# Designing an antibody Fv against an ArsC family transcriptional regulator

The binder covers a largely helical surface of an ArsC family transcriptional regulator, where exposed leucines lie among acidic side chains, and extends onto a positively charged turn nearby.

Target sequence: MIQIIGTKQCNDTKKAIRFCKEARIVHHFVDLNDRPLSPGELGSILDTYRAEELIDTASKTYKKEGYAYRVYDPLEELREKPALCKTPVIRSRGKTHLGFDEAILRSWGASDA

Starting binder: VH: QVQLQESGPGLVKPSETLSLTCTVSGFSLTDYRLHWVRQAPGKGLEWLGVISTDGSPIYNTPFTSRLTISVDTSKNQFSLKLSSVTAADTAVYYCARFQDYKDHHWGQGTLVTVSS VL: EIVLTQSPDFQSVTPKEKVTITCRASQSGYGFLHWYQQKPDQSPKLLIKHVSELESGIPSRFSGSGSGTDFTLTINSLEAEDAATYYCQQYIYRMMTFGQGTKLEIK

Predicted structure:
């Protein structure tokens, strides 16, 4: 099963969900507006990416909180403010990919068969 | 059922290469990170290294010059080679898989004795 | 480079007693600290994940707590089958570290 982590407001998250529906790929959407990343989800993502890579510097939350003008710990901020996270995050089994990618979705979806 | 099973010679001579295989079933080696951990008799657990889904290994610092971890997806196996062994390398060797700590799986371990 | 130091190294305990084992990290591990139980001639078994999350199938007498660099495993009413060695472990960014272990024996 493919997990798509993002928000309903993120265009690339919506593209990933639509792609999976149209390609009949089994998936589960996690809406970061409803809950933060679980410790297990975050720990697994960090097996592939450093916390710095996960920070969306273009996000409204990043700009509103003034992160560009202060020193901060990316990992602690991601734990507290899921809106800082780049979306979508695509996960399947032990693998993680940042961003919408049709080839990834198709490849990882086929492995679920 | 997810299963991991270590195999290899139980006895290795000093200065030779210790070679172990972990045979897996119930999952694809391209989907999960796999670890080697060892335990000398009467001692604690010691992490040796991990191999990522793309075949890239990370080794614990003391072992970087002697350790090779590799994967053979066609045989559902991943392997450990530890060169230039001494009696200090006598241990039970475990292979293990972790994912979100929901499905942690350890092999049963295999004792390797380094002795002349 | 994180070092995990457990205390005590060894403890002889009476059944039904409360047992506390501590783990101190040389620096913060962001709550990615876990506890394992190992009985003689067996593979390690996960008890507690992410400081305080009880693993499925583990009795509720086990609990974990802590923050920052100081963590605790508690066994509320010790059973004879709890005689084992206990390890704290940190895992983040594909790197793994174990504490030196705490051996519990039953009187």
């Amino acid at each position: 099963m493919i997990q798509i982590i993002g928000t309903k407001q993120c265009n690339d998250t919506k593209k990933a969900i639509r792609f999976c529906k149209e390609a009949r790929i089994v998936h589960h959407f996690v809406d970061l507006n409803d809950r933060p990343l679980s410790p297990g989800e975050l720990g697994s993502i960090l097996d592939t990416y450093r916390a710095e890579e996960l920070i969306d510097t273009a996000s409204k939350t990043y700009k509103k909180e003034g992160y560009a003008y202060r020193v901060y710990d990316p990992l602690e901020e991601l734990r507290e403010k899921p809106a800082l996270c780049k979306t979508p995050v695509i996960r399947s089994r032990g693998k993680t990919h940042l961003g919408f990618d049709e080839a990834i979705l198709r490849s990882w979806g086929a492995s679920d068969a | 059922q997810v299963q991991l099973q270590e195999s290899g010679p139980g006895l290795v001579k000093p200065s030779e290469t210790l070679s172990l295989t972990c045979t897996v079933s119930g999952f694809s080696l391209t989907d999960y990170r796999l670890h080697w951990v060892r335990q000398a008799p009467g001692k604690g657990l010691e992490w040796l290294g991990v191999i990522s889904t793309d075949g890239s290994p990370i080794y614990n610092t003391p072992f970087t010059s002697r350790l090779t971890i590799s994967v053979d997806t066609s045989k559902n196996q991943f392997s450990l080679k530890l060169s230039s062994v001494t009696a200090a390398d006598t241990a039970v060797y475990y292979c293990a898989r972790f994912q979100d700590y929901k499905d942690h799986h350890w092999g049963q371990g295999t004792l390797v004795t380094v002795s002349s | 480079e994180i070092v995990l130091t457990q205390s005590p190294d060894f403890q002889s305990v009476t059944p039904k007693e409360k047992v506390t084992i501590t783990c101190r990290a040389s620096q913060s591990g962001y709550g990615f600290l876990h506890w394992y139980q190992q009985k003689p001639d067996q593979s390690p078994k996960l008890l507690i994940k992410h400081v305080s999350e009880l693993e499925s199938g583990i009795p509720s007498r086990f609990s974990g707590s802590g923050s920052g660099t100081d963590f605790t495993l508690t066994i509320n009413s010790l059973e004879a089958e709890d005689a084992a060695t206990y390890y704290c472990q940190q895992y983040i960014y594909r790197m793994m570290t174990f504490g030196q272990g705490t051996k519990l024996e039953i009187k």

The structures and binding changes described here are computational predictions, not observations. H: and L: mark the binder's heavy and light chains, target residues have no prefix, and numbering is sequential along each chain. Each step modifies the parent sequence, meaning the best design so far.

## 1. H:Thr30 and L:Tyr30

At a glance, H:threonine 30 to alanine with L:tyrosine 30 to phenylalanine seems to hurt predicted binding badly. No reliable complex emerges. H:Thr30 only grazes Lys95, whereas L:Tyr30 lies against Asp73, Leu75 and Glu76 and hydrogen-bonds to Asp73. The missing tyrosine hydroxyl may contribute, but neither substitution is isolated.

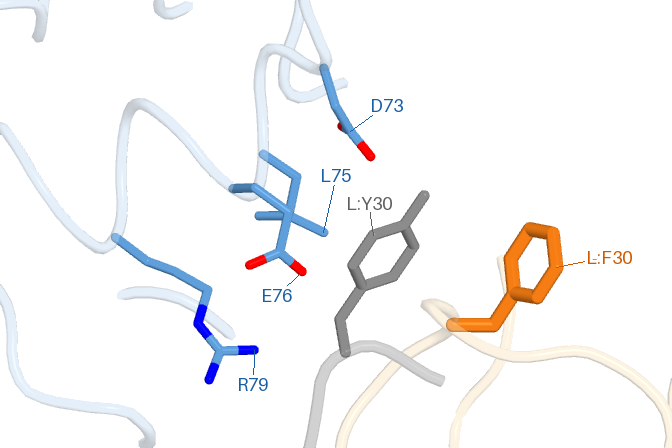
L:Tyrosine 30 (gray) to phenylalanine (orange), overlaid on the parent pose, with target Asp73, Leu75, Glu76 and Arg79 in blue. Only one of the repeated predictions is pictured each time, with dashes for its possible hydrogen bonds; the text counts only contacts that most of the models share.

## 2. L:Phe32

Basically, L:phenylalanine 32 to histidine pushes predicted binding sharply downward. The phenyl ring covers Leu42, Gly43 and Leu46, and the smaller, polar histidine leaves the binder's placement uncertain. This particular parent probably depends on that hydrophobic contact.

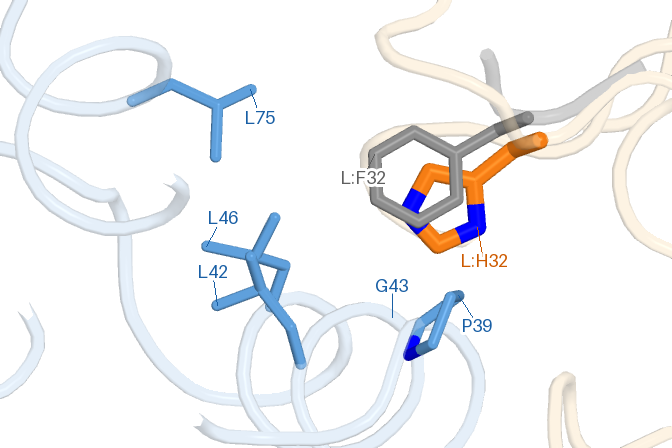
L:Phenylalanine 32 to histidine, overlaid near Leu42, Gly43 and Leu46.

## 3. L:Tyr30 and L:Phe32

In the modelled complex, L:tyrosine 30 to lysine with L:phenylalanine 32 to leucine is strongly affinity-reducing. No convincing pose remains. Both rings contact target leucines, and a flexible cation and a smaller hydrophobe may cover them poorly.

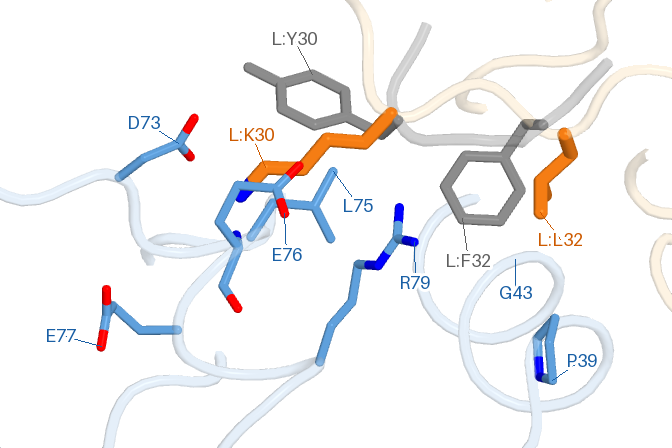
L:Tyrosine 30 to lysine and L:phenylalanine 32 to leucine, overlaid near Gly43, Asp73 and Leu75.

## 4. L:His50

Swapped into the parent sequence, L:histidine 50 to aspartate severely impairs predicted binding. Histidine rests against Pro39, while the variant cannot be placed reliably. A short, charged side chain is plausibly a poor partner for proline's nonpolar ring.

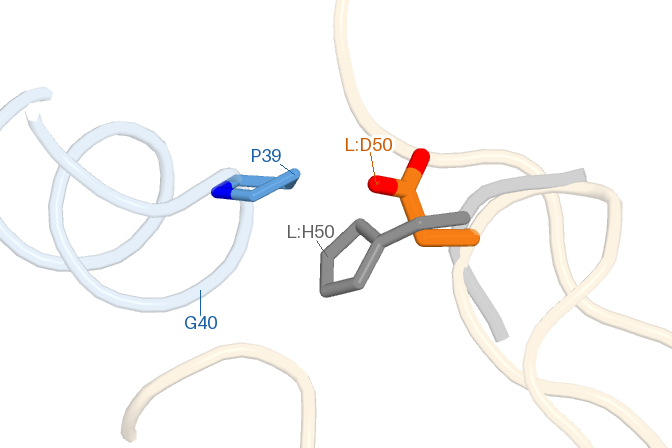
L:Histidine 50 to aspartate, overlaid near Pro39 and Gly40.

## 5. H:Asp31 and L:Tyr30

On a quick pass, H:aspartate 31 to asparagine with L:tyrosine 30 to glutamate seems to hurt computed binding greatly. The pose is unresolved. Asparagine cannot keep the salt bridges to Arg93 and Lys95, and glutamate would bring negative charge toward Asp73 and Glu76. Either could be responsible.

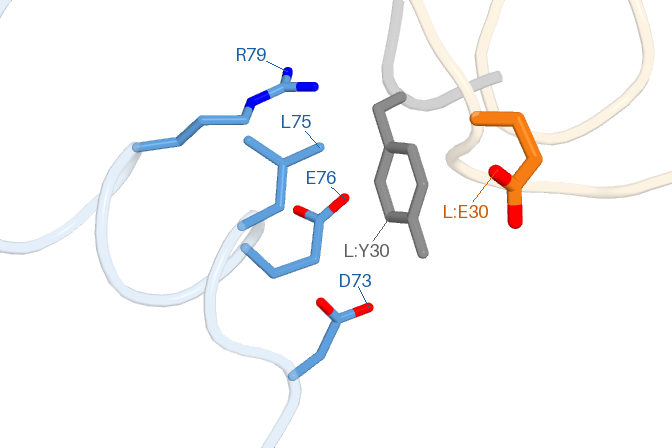
L:Tyrosine 30 to glutamate, overlaid near Asp73 and Glu76.

## 6. H:Tyr32 and L:Tyr91

In essence, H:tyrosine 32 to aspartate with L:tyrosine 91 to valine drives expected binding far downward. In the parent, H:Tyr32 lies against Arg93 and Gly94, and L:Tyr91 hydrogen-bonds to Asp47. The shorter replacements may not reach as well, though there is no dependable pose to inspect.

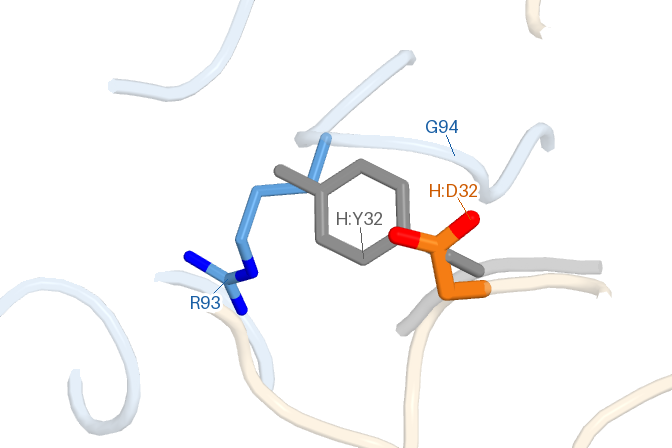
H:Tyrosine 32 to aspartate, overlaid near Arg93 and Gly94.

## 7. H:Tyr101

For the modelled complex, H:tyrosine 101 to aspartate is strongly affinity-enhancing. This CDR-H3 tyrosine has no persistent target contact. Aspartate sits against Gly40 and Glu41, hydrogen-bonds to Ser44 through backbone and side chain, and forms a salt bridge with Arg91. The H:Asp100 backbone also gains a bond to Ser44. A compact acid apparently suits this polar site, and the variant becomes the parent sequence.

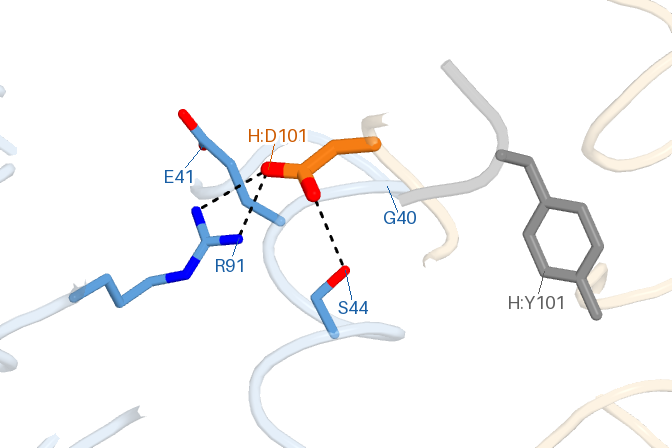
H:Tyrosine 101 to aspartate, with the old binder overlaid on the new pose, near Ser44 and Arg91.

## 8. H:Thr53 and L:Tyr91

Introduced into this parent, H:threonine 53 to serine with L:tyrosine 91 to phenylalanine greatly impairs predicted binding. Neither new residue keeps a stable contact, the binder shifts, and H:Tyr32 leaves Arg93 and Gly94. Since H:Thr53 only brushes Lys95, losing the tyrosine hydroxyl's bond to Asp47 is the likelier, though unproven, cause.

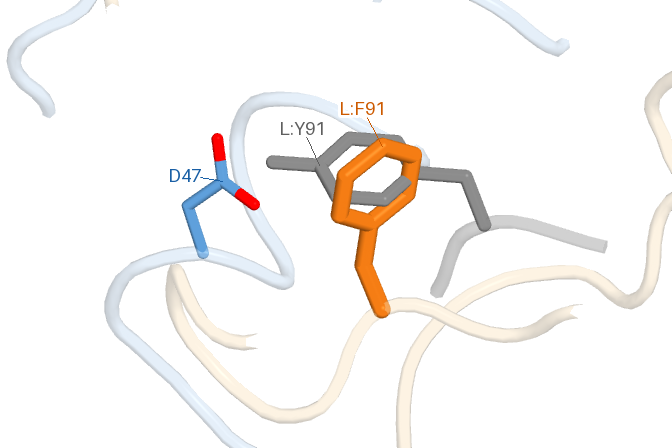
L:Tyrosine 91 to phenylalanine, with Asp47.

## 9. H:Asp31 and H:Asp101

At first look, H:aspartate 31 to threonine with H:aspartate 101 to threonine seems to hurt modelled binding severely. No trustworthy pose results, plausibly because neutral threonines cannot form the salt bridges to Arg91, Arg93 and Lys95.

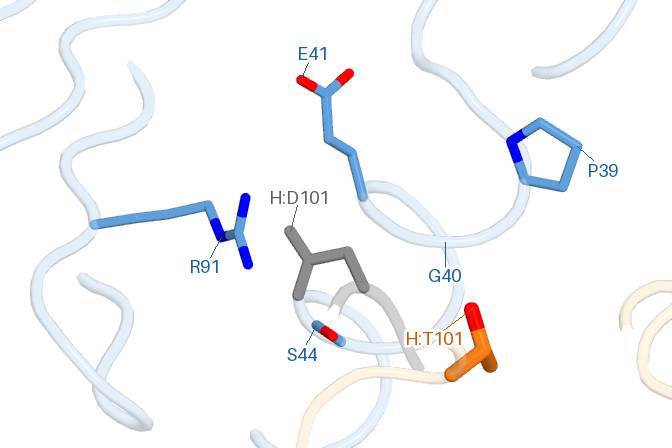
H:Aspartate 101 to threonine, overlaid near Ser44 and Arg91.

## 10. H:Arg33 and L:Phe32

Basically, H:arginine 33 to histidine with L:phenylalanine 32 to aspartate leaves predicted binding about where it is. Histidine still touches Asp47 and bonds to the Gly94 backbone, but lacks arginine's bonds to Asp47 and Thr48. Aspartate gives up the phenyl ring's hydrophobic contacts, and L:Tyr30 loses Asp73 and Glu76. The contacts do not explain this tolerance, although H:His33 or the inherited H:Asp101 may compensate. The parent stays.

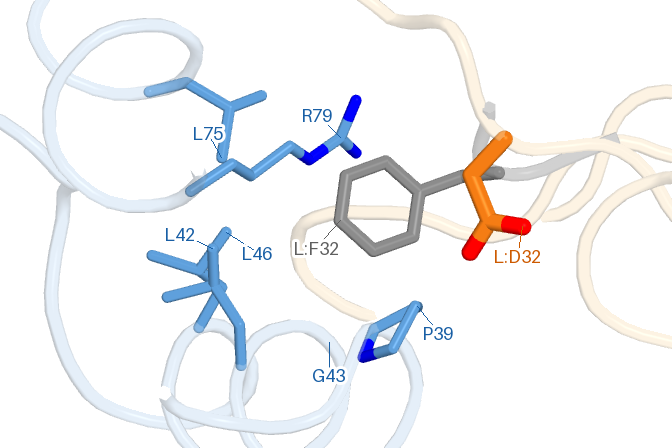
L:Phenylalanine 32 to aspartate, with Pro39, Leu42, Leu46 and Arg79.

## 11. H:Arg33 and L:Ile92

In the computed complex, H:arginine 33 to histidine with L:isoleucine 92 to leucine is affinity-enhancing. Histidine again contacts Asp47 and Gly94, while leucine in CDR-L3 keeps Leu46 and adds Leu75. Its different branching may fit the hydrophobic patch better, but the credit cannot be divided. Both substitutions carry forward.

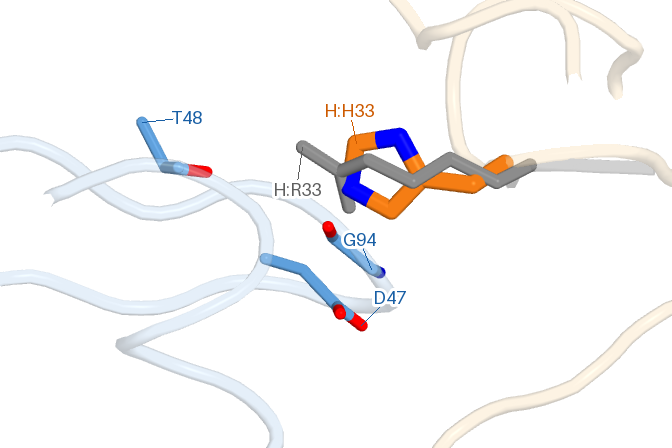
H:Arginine 33 to histidine, with Asp47, Thr48 and Gly94.

## 12. H:Asp100

Swapped into the parent sequence, H:aspartate 100 to histidine hardly alters predicted binding. Histidine keeps the contacts with Gly40, Gly43 and Ser44 and adds packing against Ser44, while H:Lys102 reaches Arg93. However, H:Asp101 loses Glu41 and its backbone bond to Ser44. Gains and losses may cancel, and the parent is unchanged.

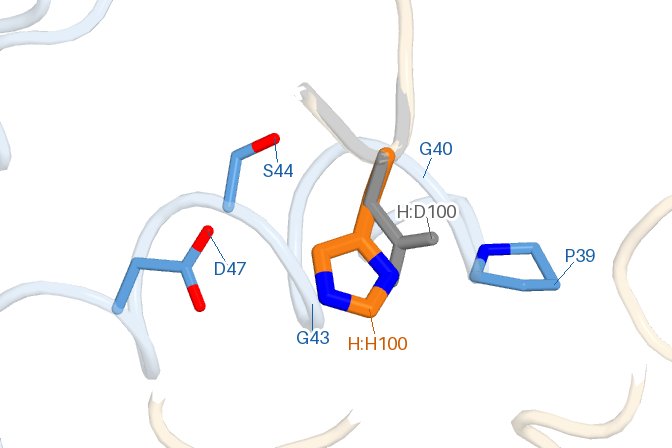
H:Aspartate 100 to histidine, with Gly40, Gly43 and Ser44.

## 13. H:Thr53 and H:Asp100

On a quick pass, H:threonine 53 to proline with H:aspartate 100 to histidine seems to help predicted binding. The contact changes of step 12 recur, histidine also bonds to the Gly43 backbone, and L:Arg94 loses its bond to the Asp47 backbone. Since histidine alone is neutral, proline makes the difference, at least in this pairing. It touches Lys95 just as threonine does, so it may act by stiffening CDR-H2. Both substitutions join the parent sequence.

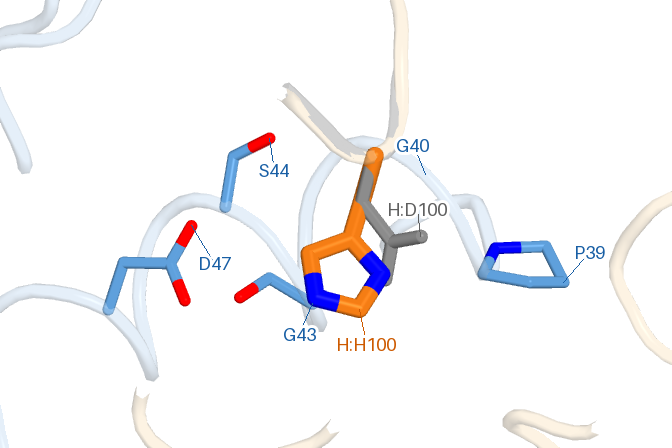
H:Aspartate 100 to histidine, with Gly43, Ser44 and Asp47.

## 14. H:Asp31 and L:Tyr30

Put simply, H:aspartate 31 to glutamine with L:tyrosine 30 to threonine pushes expected binding downward. Glutamine hydrogen-bonds to Arg93 but forfeits the salt bridges. Threonine keeps the backbone bond to Arg79 and loses Asp73, Leu75 and Glu76. The backbone bonds survive at both sites, suggesting that the cost lies in lost charge, lost ring contacts or both.

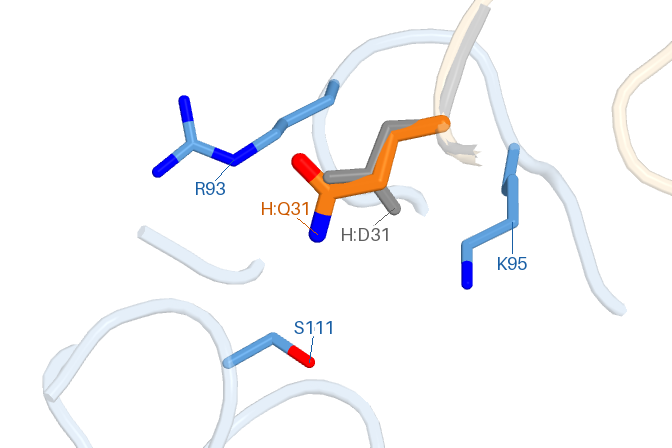
H:Aspartate 31 to glutamine, with Arg93 and Lys95.

## 15. H:Tyr32 and H:His100

For the bound Fv, H:tyrosine 32 to aspartate with H:histidine 100 to leucine is predicted to reduce affinity. Aspartate trades ring packing against Arg93 and Gly94 for a bond to the Gly94 backbone. Leucine still covers Gly40 and Gly43 but loses the hydrogen bonds to that helix, so bulk alone may be insufficient there.

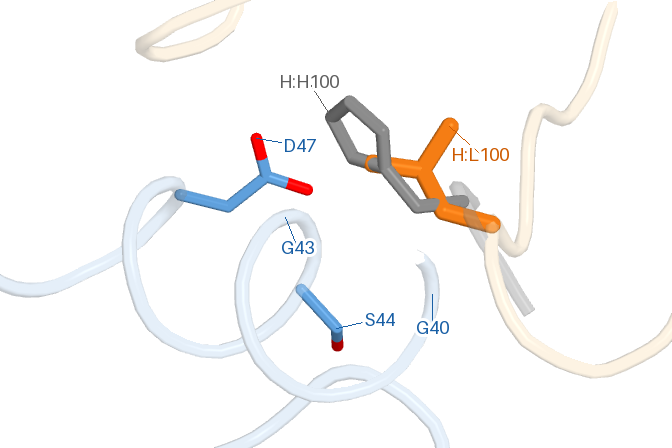
H:Histidine 100 to leucine, with Gly40, Gly43 and Ser44.

## 16. H:Thr30

Placed in the parent sequence, H:threonine 30 to glutamine leaves computed binding essentially unaltered. Both residues merely skim Lys95, as befits a peripheral position. L:Phe32 gains contact with Leu75 without evident benefit, and threonine stays.

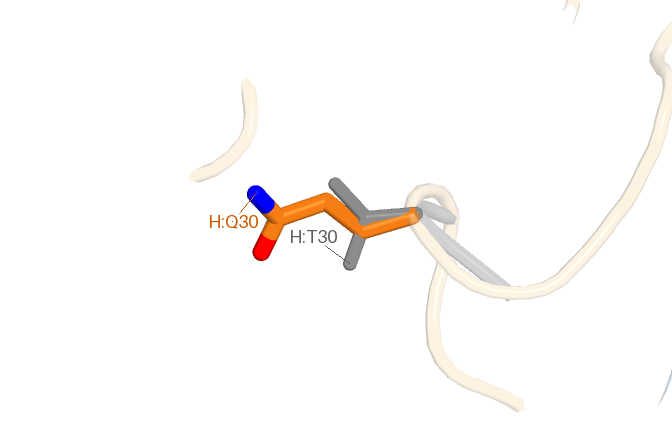
H:Threonine 30 to glutamine, with no target residue near enough to draw.

## 17. H:His33 and H:Asp101

At a glance, H:histidine 33 to serine with H:aspartate 101 to asparagine seems to hurt predicted binding greatly. Serine, probably too short, loses Asp47 and Gly94. Asparagine retains Gly40 but neither the Ser44 bond nor the Arg91 salt bridge, suggesting that aspartate's shape is not enough without its charge. L:Tyr91 also loses its bond to Asp47.

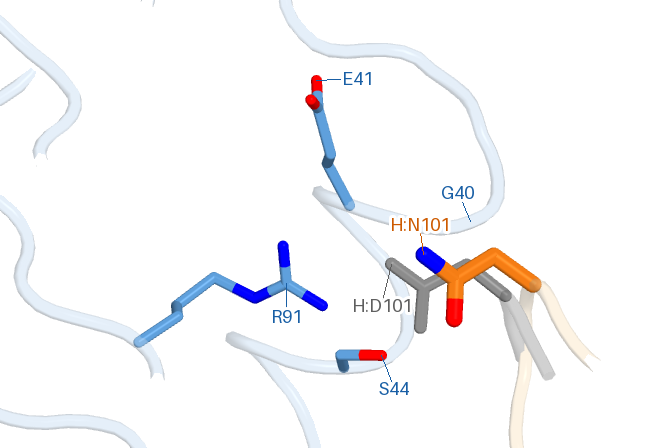
H:Aspartate 101 to asparagine, with Gly40, Ser44 and Arg91.

## 18. H:Asp101 and L:Gly31

Basically, H:aspartate 101 to threonine with L:glycine 31 to alanine moves modelled binding downward. Alanine, like glycine, scarcely meets Arg79. Threonine keeps Gly40 but loses Ser44 and Arg91, the more plausible cause, and H:Gln99 loses its bond to the Arg93 backbone.

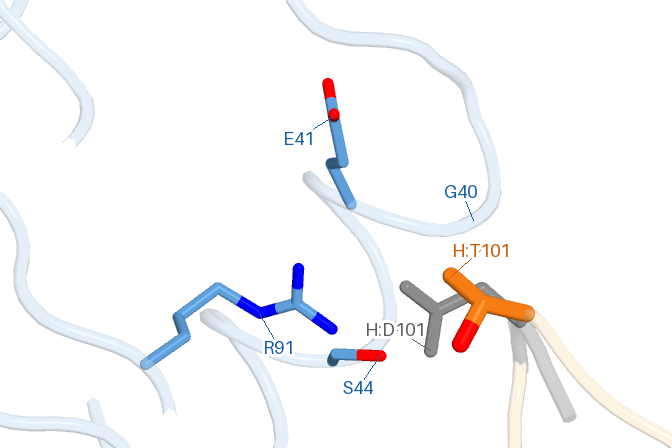
H:Aspartate 101 to threonine, with Gly40, Ser44 and Arg91.

## The resulting design and what the target favors

The best design comes from step 13 and is predicted to bind far better than the start. It carries H:His33, H:Pro53, H:His100, H:Asp101 and L:Leu92.

Final binder: VH: QVQLQESGPGLVKPSETLSLTCTVSGFSLTDYHLHWVRQAPGKGLEWLGVISPDGSPIYNTPFTSRLTISVDTSKNQFSLKLSSVTAADTAVYYCARFQHDKDHHWGQGTLVTVSS VL: EIVLTQSPDFQSVTPKEKVTITCRASQSGYGFLHWYQQKPDQSPKLLIKHVSELESGIPSRFSGSGSGTDFTLTINSLEAEDAATYYCQQYLYRMMTFGQGTKLEIK

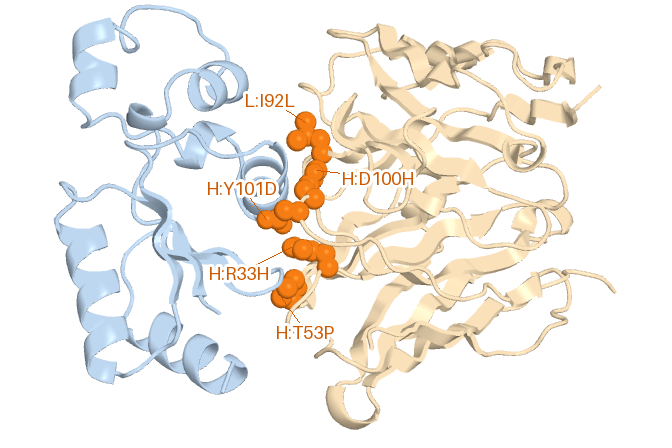
The final complex, with the target pale blue, the binder pale orange and the substituted side chains as orange spheres.

The predictions favor short acids facing the target's basic residues: H:Asp101 at Arg91 and Ser44, the clearest individual gain, and H:Asp31 at Arg93 and Lys95. Along the helix from Gly40 to Asp47, they favor rings that also hydrogen-bond, namely L:Tyr91, H:His33 and H:His100, the last accompanied by H:Pro53. L:Leu92 suits the Leu46 and Leu75 patch, while L:Tyr30, L:Phe32, L:His50 and H:Tyr32 supply ring packing.

The predictions argue against neutralizing either aspartate, removing the hydroxyl of L:Tyr91, shrinking the contacting tyrosines or placing an acid against Pro39. Much of this evidence comes from paired substitutions, and context matters: replacing L:Phe32 is costly in the starting design yet tolerated alongside H:His33 and H:Asp101.